User: Which surface of the target does this nanobody cover? The target is a DUF5615 family PIN-like protein from Thermomicrobium sp.

Target: MQRTAGSPHVLAFLRDESAPKPLADWLERRGHRVVSLTELLPPGSPDDAVVAVAAREALIVLTCDQHFRDRQRHQHVAFLVLDIRPPQELIAIMERVVELIEAHSSWCQRNDHPFRATLTRNKYTVCR

Starting nanobody: EVQLVESGGGLVQAGGSLRLSCVASGIILSTLANAWYRQPPGNERDWVATITRSNPAYADSVKGRFTVSRDNAKNTLYLQMNSLEPEDTATYYCWDSSADIWGQGTLVTVSS

Structure prediction before any mutation:
């Protein structure tokens, strides 16, 4: 059974500026938490700071920066990496897959796995 | 006027300890995030530590040796630096997320 009684799963993201604000607003309206990177770190902070803060705050890095999907040195970072697209297109794609993302995140939490995924070319792909 | 003022820097021998302070005036320190950065001589500013409400994060180079903390009653951010090494020589700066401001820095020199 995949339903959780009385309590929908809430996602928590750390958004950099490459992930558009309208997408962040849409996620918040759905009941998810989105923290802007500049709330926690000065502008221009290095990736090491972003990764460390995201891990400490249990946030999924939400970004269009493809470096996160190819960086093997960030072995425990949680991420959702997106294509660069107009915000309305990203929202439309997100609407189709958000329940899958929520279920995937719930599974990661139950199994102590970092959330790692991409949403590119209209495909949601779980990453190792 | 709004400012952050660092203090507690100085000359210390390798293996020693220092406690840096950053006092805010004109604002109350953010409950969201504060950070310490450092700039070694001739180099770029490096991240050292960030504290949110109670969740500190550290650069790998200082983890286990440095501790960031905040005293809201004194409107002060601290950096306790233990087991200092010559590579820790730098000007140390504090940052406040709410006002997006930096202090002027305090110099730490670690001699061998």
């Amino acid at each position: 059974m995949q339903r959780t009684a009385g309590s929908p799963h809430v996602l928590a993201f750390l958004r950099d500026e490459s992930a558009p604000k309208p997408l962040a607003d849409w996620l918040e309206r759905r009941g998810h938490r989105v923290v802007s990177l500049t709330e926690l770190l000065p502008p221009g902070s290095p990736d090491d700071a972003v990764v460390a803060v995201a891990a400490r705050e249990a946030l999924i890095v939400l970004t269009c920066d493809q470096h996160f999907r190819d960086r093997q040195r960030h072995q425990h970072v949680a991420f959702l990496v997106l294509d660069i697209r107009p915000p309305q297109e990203l929202i439309a794609i997100m609407e189709r897959v958000v329940e899958l993302i929520e279920a995937h995140s719930s599974w990661c939490q139950r199994n102590d796995h970092p959330f790692r995924a991409t949403l590119t070319r209209n495909k949601y792909t779980v990453c190792r | 006027e709004v400012q952050l003022v660092e203090s507690g820097g100085g000359l210390v021998q390798a293996g020693g300890s220092l406690r840096l302070s950053c006092v805010a005036s004109g604002i109350i320190l953010s409950t969201l995030a504060n950070a310490w950065y450092r700039q070694p001589p001739g180099n770029e500013r490096d991240w050292v530590a960030t504290i949110t409400r109670s969740n500190p994060a550290y650069a790998d180079s200082v983890k286990g040796r440095f501790t960031v903390s905040r005293d809201n009653a004194k409107n002060t951010l601290y950096l306790q630096m233990n087991s200092l090494e010559p590579e820790d020589t730098a000007t140390y700066y504090c940052w406040d997320s709410s006002a997006d401001i930096w202090g002027q820095g305090t110099l730490v020199t670690v001699s061998s």

Model: It covers helices and a connecting loop, roughly from target Glu39 to Glu57, where hydrophobic Leu40, Leu41, Pro42 and Val53 lie among charged residues. Numbering is sequential along each chain, without an antibody scheme. All structures and binding effects here are computed, not measured.

User: I need a binder at least as good as the start. Does alanine in place of Pro56 clear that bar?

Model: No, it is predicted to fall short. This CDR2 proline makes a backbone hydrogen bond to target Arg56, and the mutant has no reliable pose. Alanine could make that bond too, so the contact alone does not explain the loss.

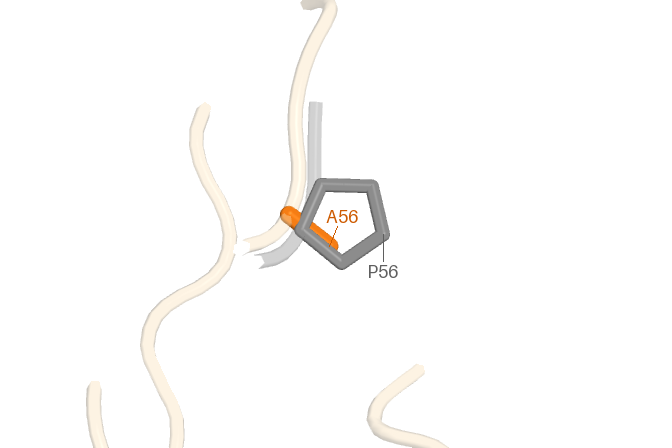
Alanine in place of Pro56, overlaid on the earlier pose, with the old side chain gray, the new one orange and no target residue (otherwise blue) near enough to draw. Throughout, dashed lines are the polar contacts of just the one model drawn; some don't hold up in repeat predictions, and the text doesn't count them.

User: Were the binder to carry tyrosine in place of Ala57, how would it fare?

Model: Likely far worse. This CDR2 alanine sits against target Ala52, Val53 and Arg56. The mutant cannot be placed confidently, suggesting that a ring is too bulky there.

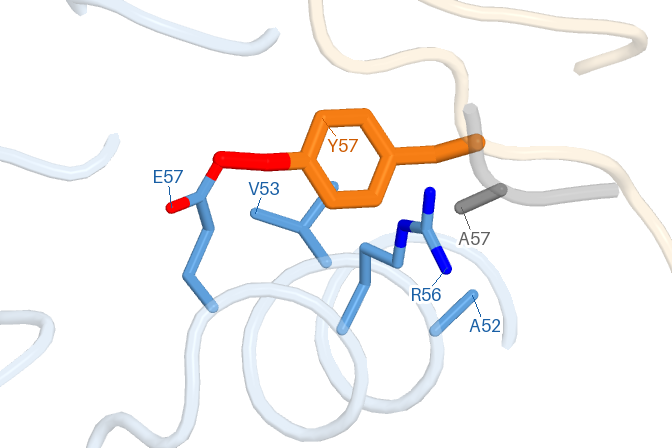
Tyrosine in place of Ala57, with target Ala52, Val53, Arg56 and Glu57.

User: In which direction does methionine in place of Leu32 push binding?

Model: Downward, by prediction. This CDR1 leucine only grazes target Glu39 and Leu40, yet methionine leaves the pose uncertain. Such light contacts offer little explanation.

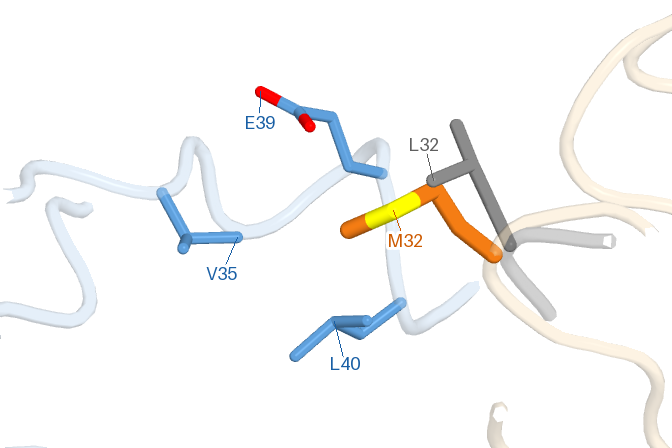
Methionine in place of Leu32, with target Val35, Glu39 and Leu40.

User: Does valine in place of Ala57 at least match the start?

Model: Yes, it is predicted to surpass it, becoming the incumbent on which further mutations are made. Valine keeps the packing against target Ala52 and Arg56, though not Val53, and binder Asn55 gains a hydrogen bond to target Glu57. A modestly larger hydrophobic group may sit better on this helix.

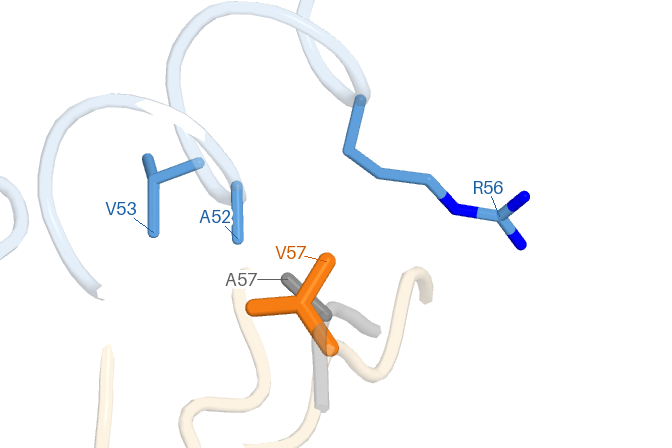
Valine in place of Ala57, with target Ala52, Val53 and Arg56.

User: How would asparagine in place of Trp95 fare against the incumbent?

Model: Likely far worse. This CDR3 tryptophan covers target Leu40, Leu41 and Pro42, and no dependable pose emerges with asparagine. A small polar group presumably cannot replace that broad hydrophobic face.

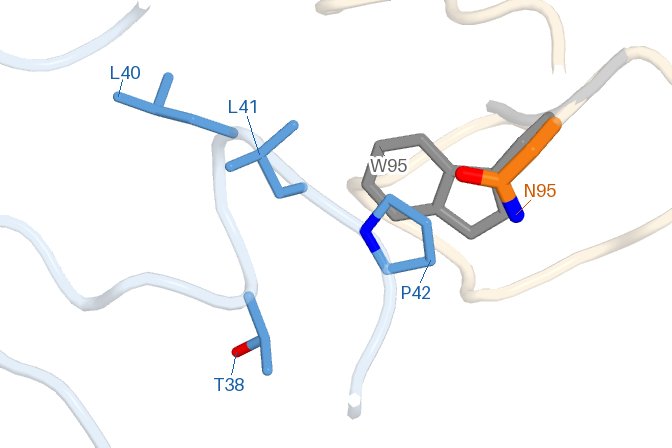
Asparagine in place of Trp95, overlaid on the earlier pose, with target Leu40, Leu41 and Pro42.

User: Which way does binding move with arginine in place of Thr52, glutamate in place of Pro56 and isoleucine in place of Val57?

Model: Sharply downward, in the prediction. In the incumbent's CDR2, Thr52 hydrogen-bonds to target Glu57, Pro56 brushes target Arg56, and Val57 rests on target Ala52 and Arg56. The mutant lacks a credible pose, and the blame cannot be divided.

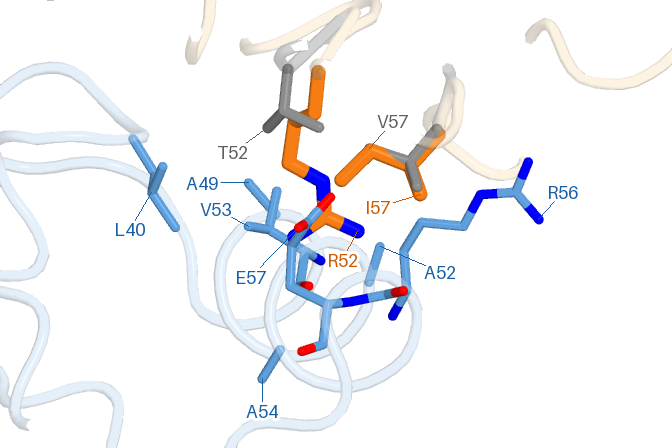
Isoleucine in place of Val57 and arginine in place of Thr52, overlaid on the earlier pose, with target Ala52, Arg56 and Glu57.

User: Does tyrosine in place of Thr50 hold up to the incumbent?

Model: No, it is predicted to fall far short. This CDR2 threonine nestles against target Leu41 and Val53. Tyrosine yields no convincing complex, probably for lack of room.

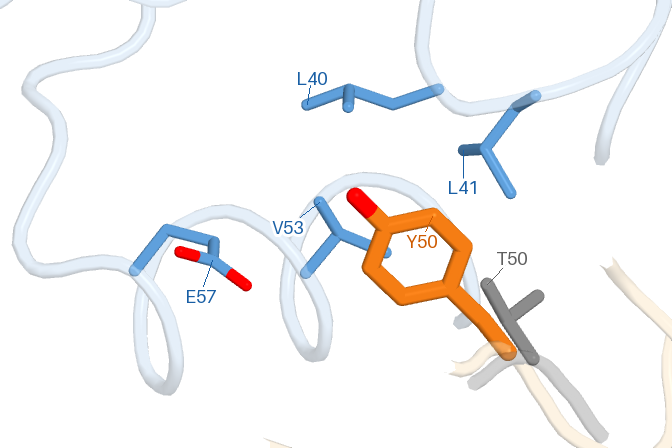
Tyrosine in place of Thr50, with target Leu40, Leu41 and Val53.

User: Were the binder to carry tryptophan in place of Thr52, how would it do?

Model: Likely worse. The ring lies against target Leu40 and Glu57, but threonine's hydrogen bond to that glutamate disappears, and binder Arg53 comes near target Arg33. The lost bond and the neighboring positive charges may outweigh the added packing.

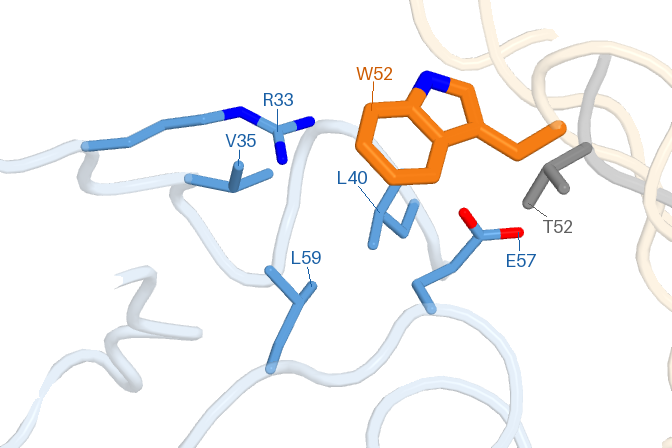
Tryptophan in place of Thr52, with target Arg33, Leu40 and Glu57.

User: Where does tryptophan in place of Asn55 send binding?

Model: Downward, as modelled. Both side chains at this CDR2 position lean on target Arg56, but only asparagine hydrogen-bonds to target Glu57. Binder Ser54 picks up a bond to that glutamate, apparently without compensating.

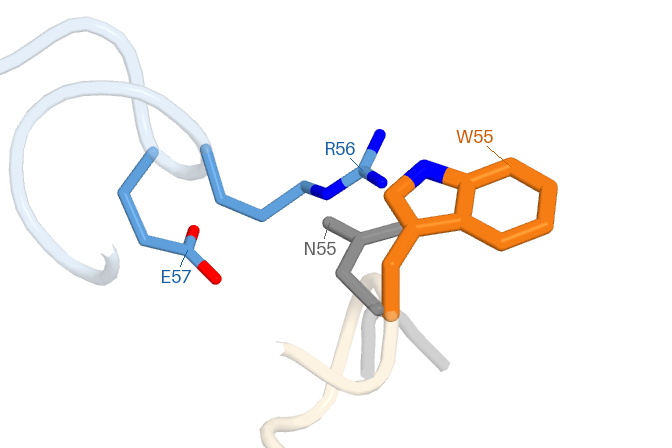
Tryptophan in place of Asn55, with target Arg56 and Glu57.

User: Does a mutant with glutamate in place of Ala33, aspartate in place of Thr52 and leucine in place of Pro56 clear the bar?

Model: No, it is predicted to be far weaker, with no trustworthy pose. The original residues meet target Leu40, Glu57 and, faintly, Arg56, respectively. Acids beside a leucine and a glutamate are plausibly unfavorable, though no mutation is isolated here.

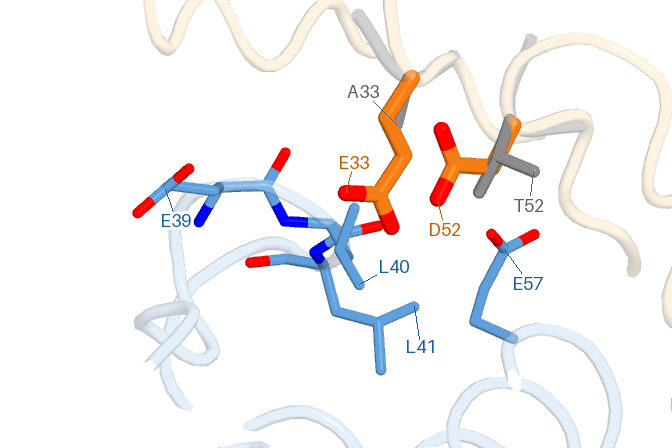
Glutamate in place of Ala33 and aspartate in place of Thr52, overlaid on the earlier pose, with target Glu39, Leu40 and Glu57.

User: How would phenylalanine in place of both Leu32 and Trp95, plus serine in place of Asp100, fare?

Model: Likely far worse, and the pose becomes uncertain. Binder Leu32 and Asp100 only skim target Glu39 and Pro43, respectively, whereas the tryptophan spans target Leu40 to Pro42. Shrinking that ring is a reasonable suspect, but unproven.

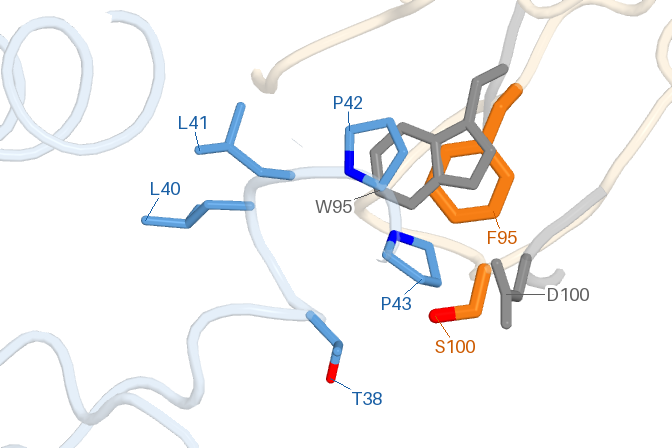
Phenylalanine in place of Trp95 and serine in place of Asp100, with target Leu40, Leu41, Pro42 and Pro43.

User: In which direction does arginine in place of Thr52 push binding on its own?

Model: Steeply downward, by prediction. Threonine's partner, target Glu57, might seem to invite a salt bridge, but no reliable complex forms. The long charged chain may not fit.

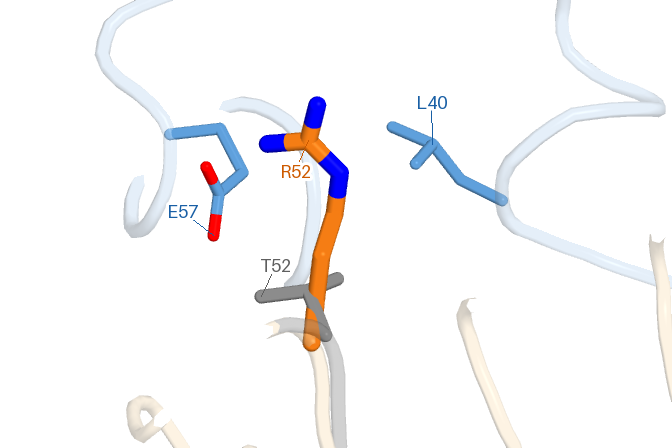
Arginine in place of Thr52, overlaid on the earlier pose, with target Leu40 and Glu57.

User: Is asparagine in place of Thr52 at least as good as the incumbent?

Model: No, it is computed to be far worse. Asparagine could in principle also donate a hydrogen bond to target Glu57, yet its pose is unresolved. Threonine's branched, partly nonpolar shape may matter more than its polarity.

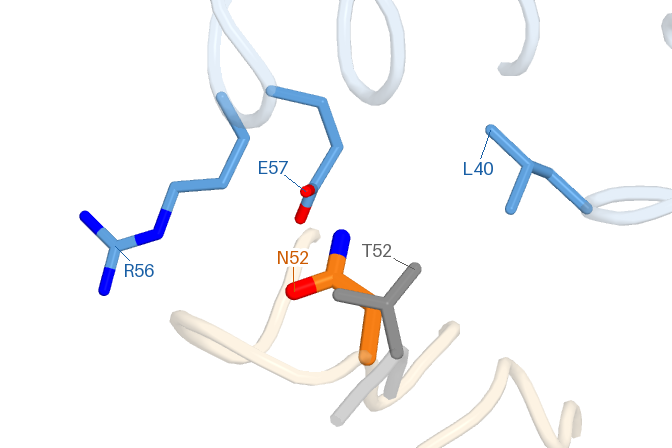
Asparagine in place of Thr52, overlaid on the earlier pose, with target Leu40, Arg56 and Glu57.

User: How would the binder do with tyrosine in place of Asn55?

Model: Likely worse. Like tryptophan, tyrosine stays against target Arg56 and gives up the hydrogen bond to target Glu57. A small polar side chain seems better suited to this charged spot.

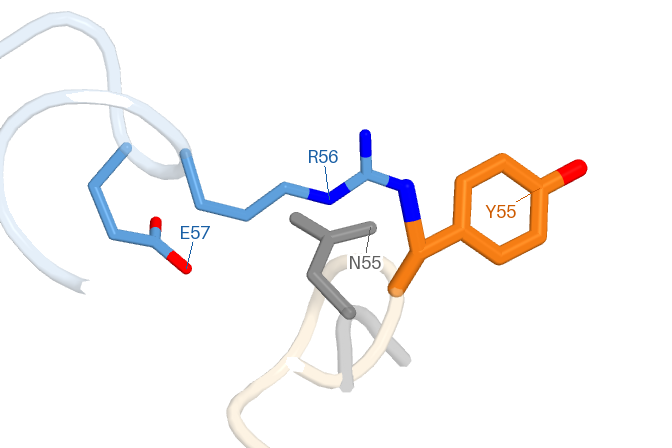
Tyrosine in place of Asn55, with target Arg56 and Glu57.

User: Which way does leucine in place of Ala33 move binding?

Model: Far downward, as predicted. This CDR1 alanine rests on target Leu40, and the mutant finds no settled pose. Leucine suits the chemistry but probably overfills the space.

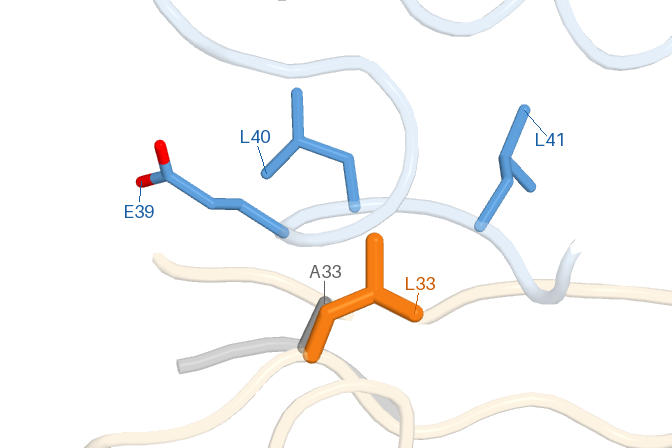
Leucine in place of Ala33, overlaid on the earlier pose, with target Glu39, Leu40 and Leu41.

User: Do tyrosine in place of Thr50, leucine in place of Val57 and alanine in place of Trp95 together meet the bar?

Model: No, they are predicted to miss it widely. The original residues cover target Leu40 to Pro42, Ala52, Val53 and Arg56, and the mutant cannot be positioned reliably. The tyrosine is very damaging alone, so the other effects are unclear.

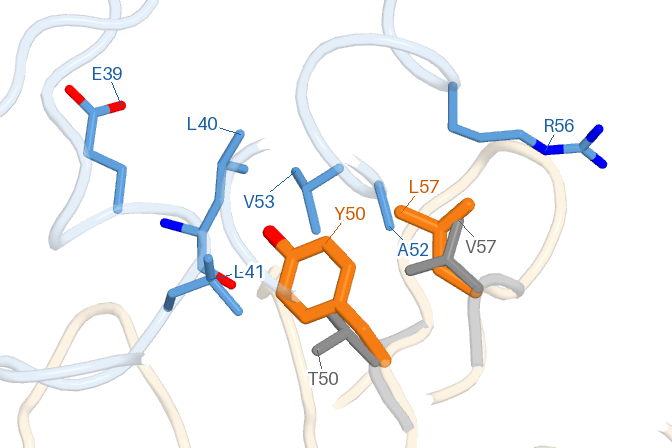
Tyrosine in place of Thr50 and leucine in place of Val57, overlaid on the earlier pose, with target Leu41, Ala52, Val53 and Arg56.

User: Were the binder to carry lysine in place of Asp100, how would it fare?

Model: Likely better, and it becomes the incumbent. The CDR3 aspartate hardly reaches target Pro43, while lysine hydrogen-bonds to the backbone of target Thr38, plausibly thanks to its length and donor amine. Binder Leu32 and Ser97 gain packing on target Leu40 and Glu39, respectively, and binder Pro56 regains its backbone bond to target Arg56. Binder Asn55 loses its bond to target Glu57, so that bond appears dispensable.

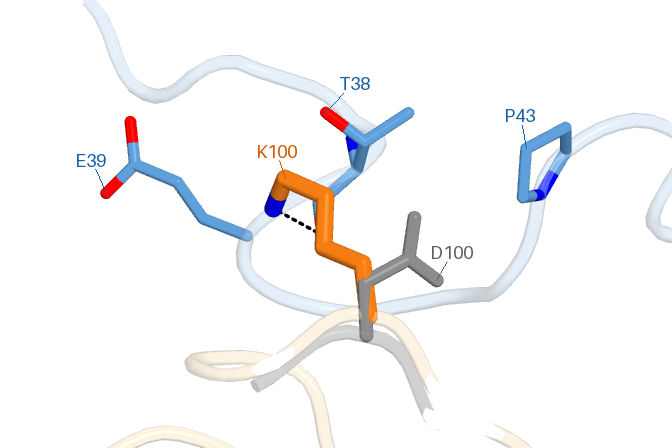
Lysine in place of Asp100, with target Thr38, Glu39 and Pro43.

User: Where do isoleucine in place of Thr52, alanine in place of Pro56 and glutamate in place of Ala99 push binding?

Model: Upward, by prediction, and all three are kept. Isoleucine gives up the hydrogen bond to target Glu57 but still lies against it, and adds packing on target Leu40 and Val53. Alanine loses the backbone bond and just brushes target Arg56, while CDR3 position 99 has no steady contact before or after. Binder Lys100 gains packing on target Thr38, and binder Ser97 loses its packing on target Glu39.

Isoleucine, branched like threonine but more hydrophobic, is a plausible contributor, especially as the alanine alone hurts the starting design. Still, no mutant isolates it.

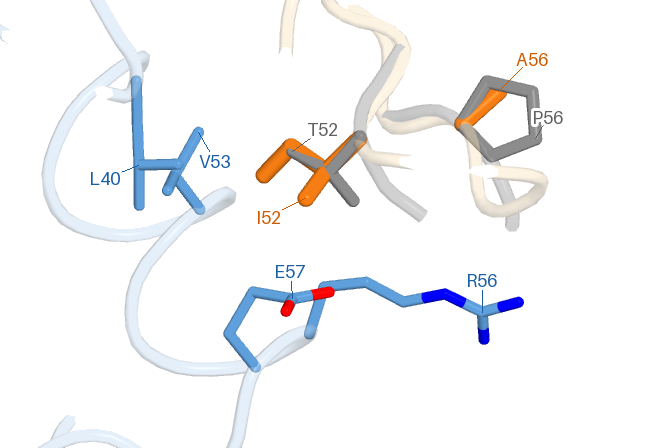
Isoleucine in place of Thr52 and alanine in place of Pro56, with target Leu40, Val53, Arg56 and Glu57.

User: Which design is best overall?

Model: The one carrying Ile52, Ala56, Val57, Glu99 and Lys100. It is predicted to be far better than the start, with a confidently modelled interface.

Its sequence: EVQLVESGGGLVQAGGSLRLSCVASGIILSTLANAWYRQPPGNERDWVATIIRSNAVYADSVKGRFTVSRDNAKNTLYLQMNSLEPEDTATYYCWDSSEKIWGQGTLVTVSS

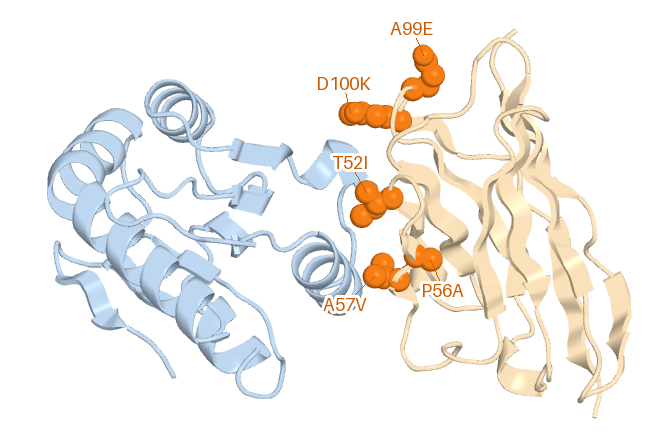
The whole final complex, with the target pale blue, the binder pale orange and the side chains that differ from the start as orange spheres.

User: What does this target want from a binder?

Model: The predictions favor closely fitted cover of its hydrophobic patch: broad Trp95 over target Leu40 to Pro42, Leu32 and small Ala33 on target Leu40, and compact Thr50 against target Leu41 and Val53. Binder positions 52 and 57 favor modest branched side chains, isoleucine and valine in the best design. Framework Tyr37, Trp47 and Trp102 add aromatic contacts between target Pro42 and Ala52, though no mutant tests them.

At the rim, the predictions favor hydrogen-bonding groups: Lys100 and Ser97 to the backbone of target Thr38 and Glu39, and Asn55 to target Arg56. In the binder, they argue against bulky replacements at 33, 50 and 57, aromatics at 55, methionine at 32, arginine, asparagine or tryptophan at 52, and giving up the tryptophan at 95.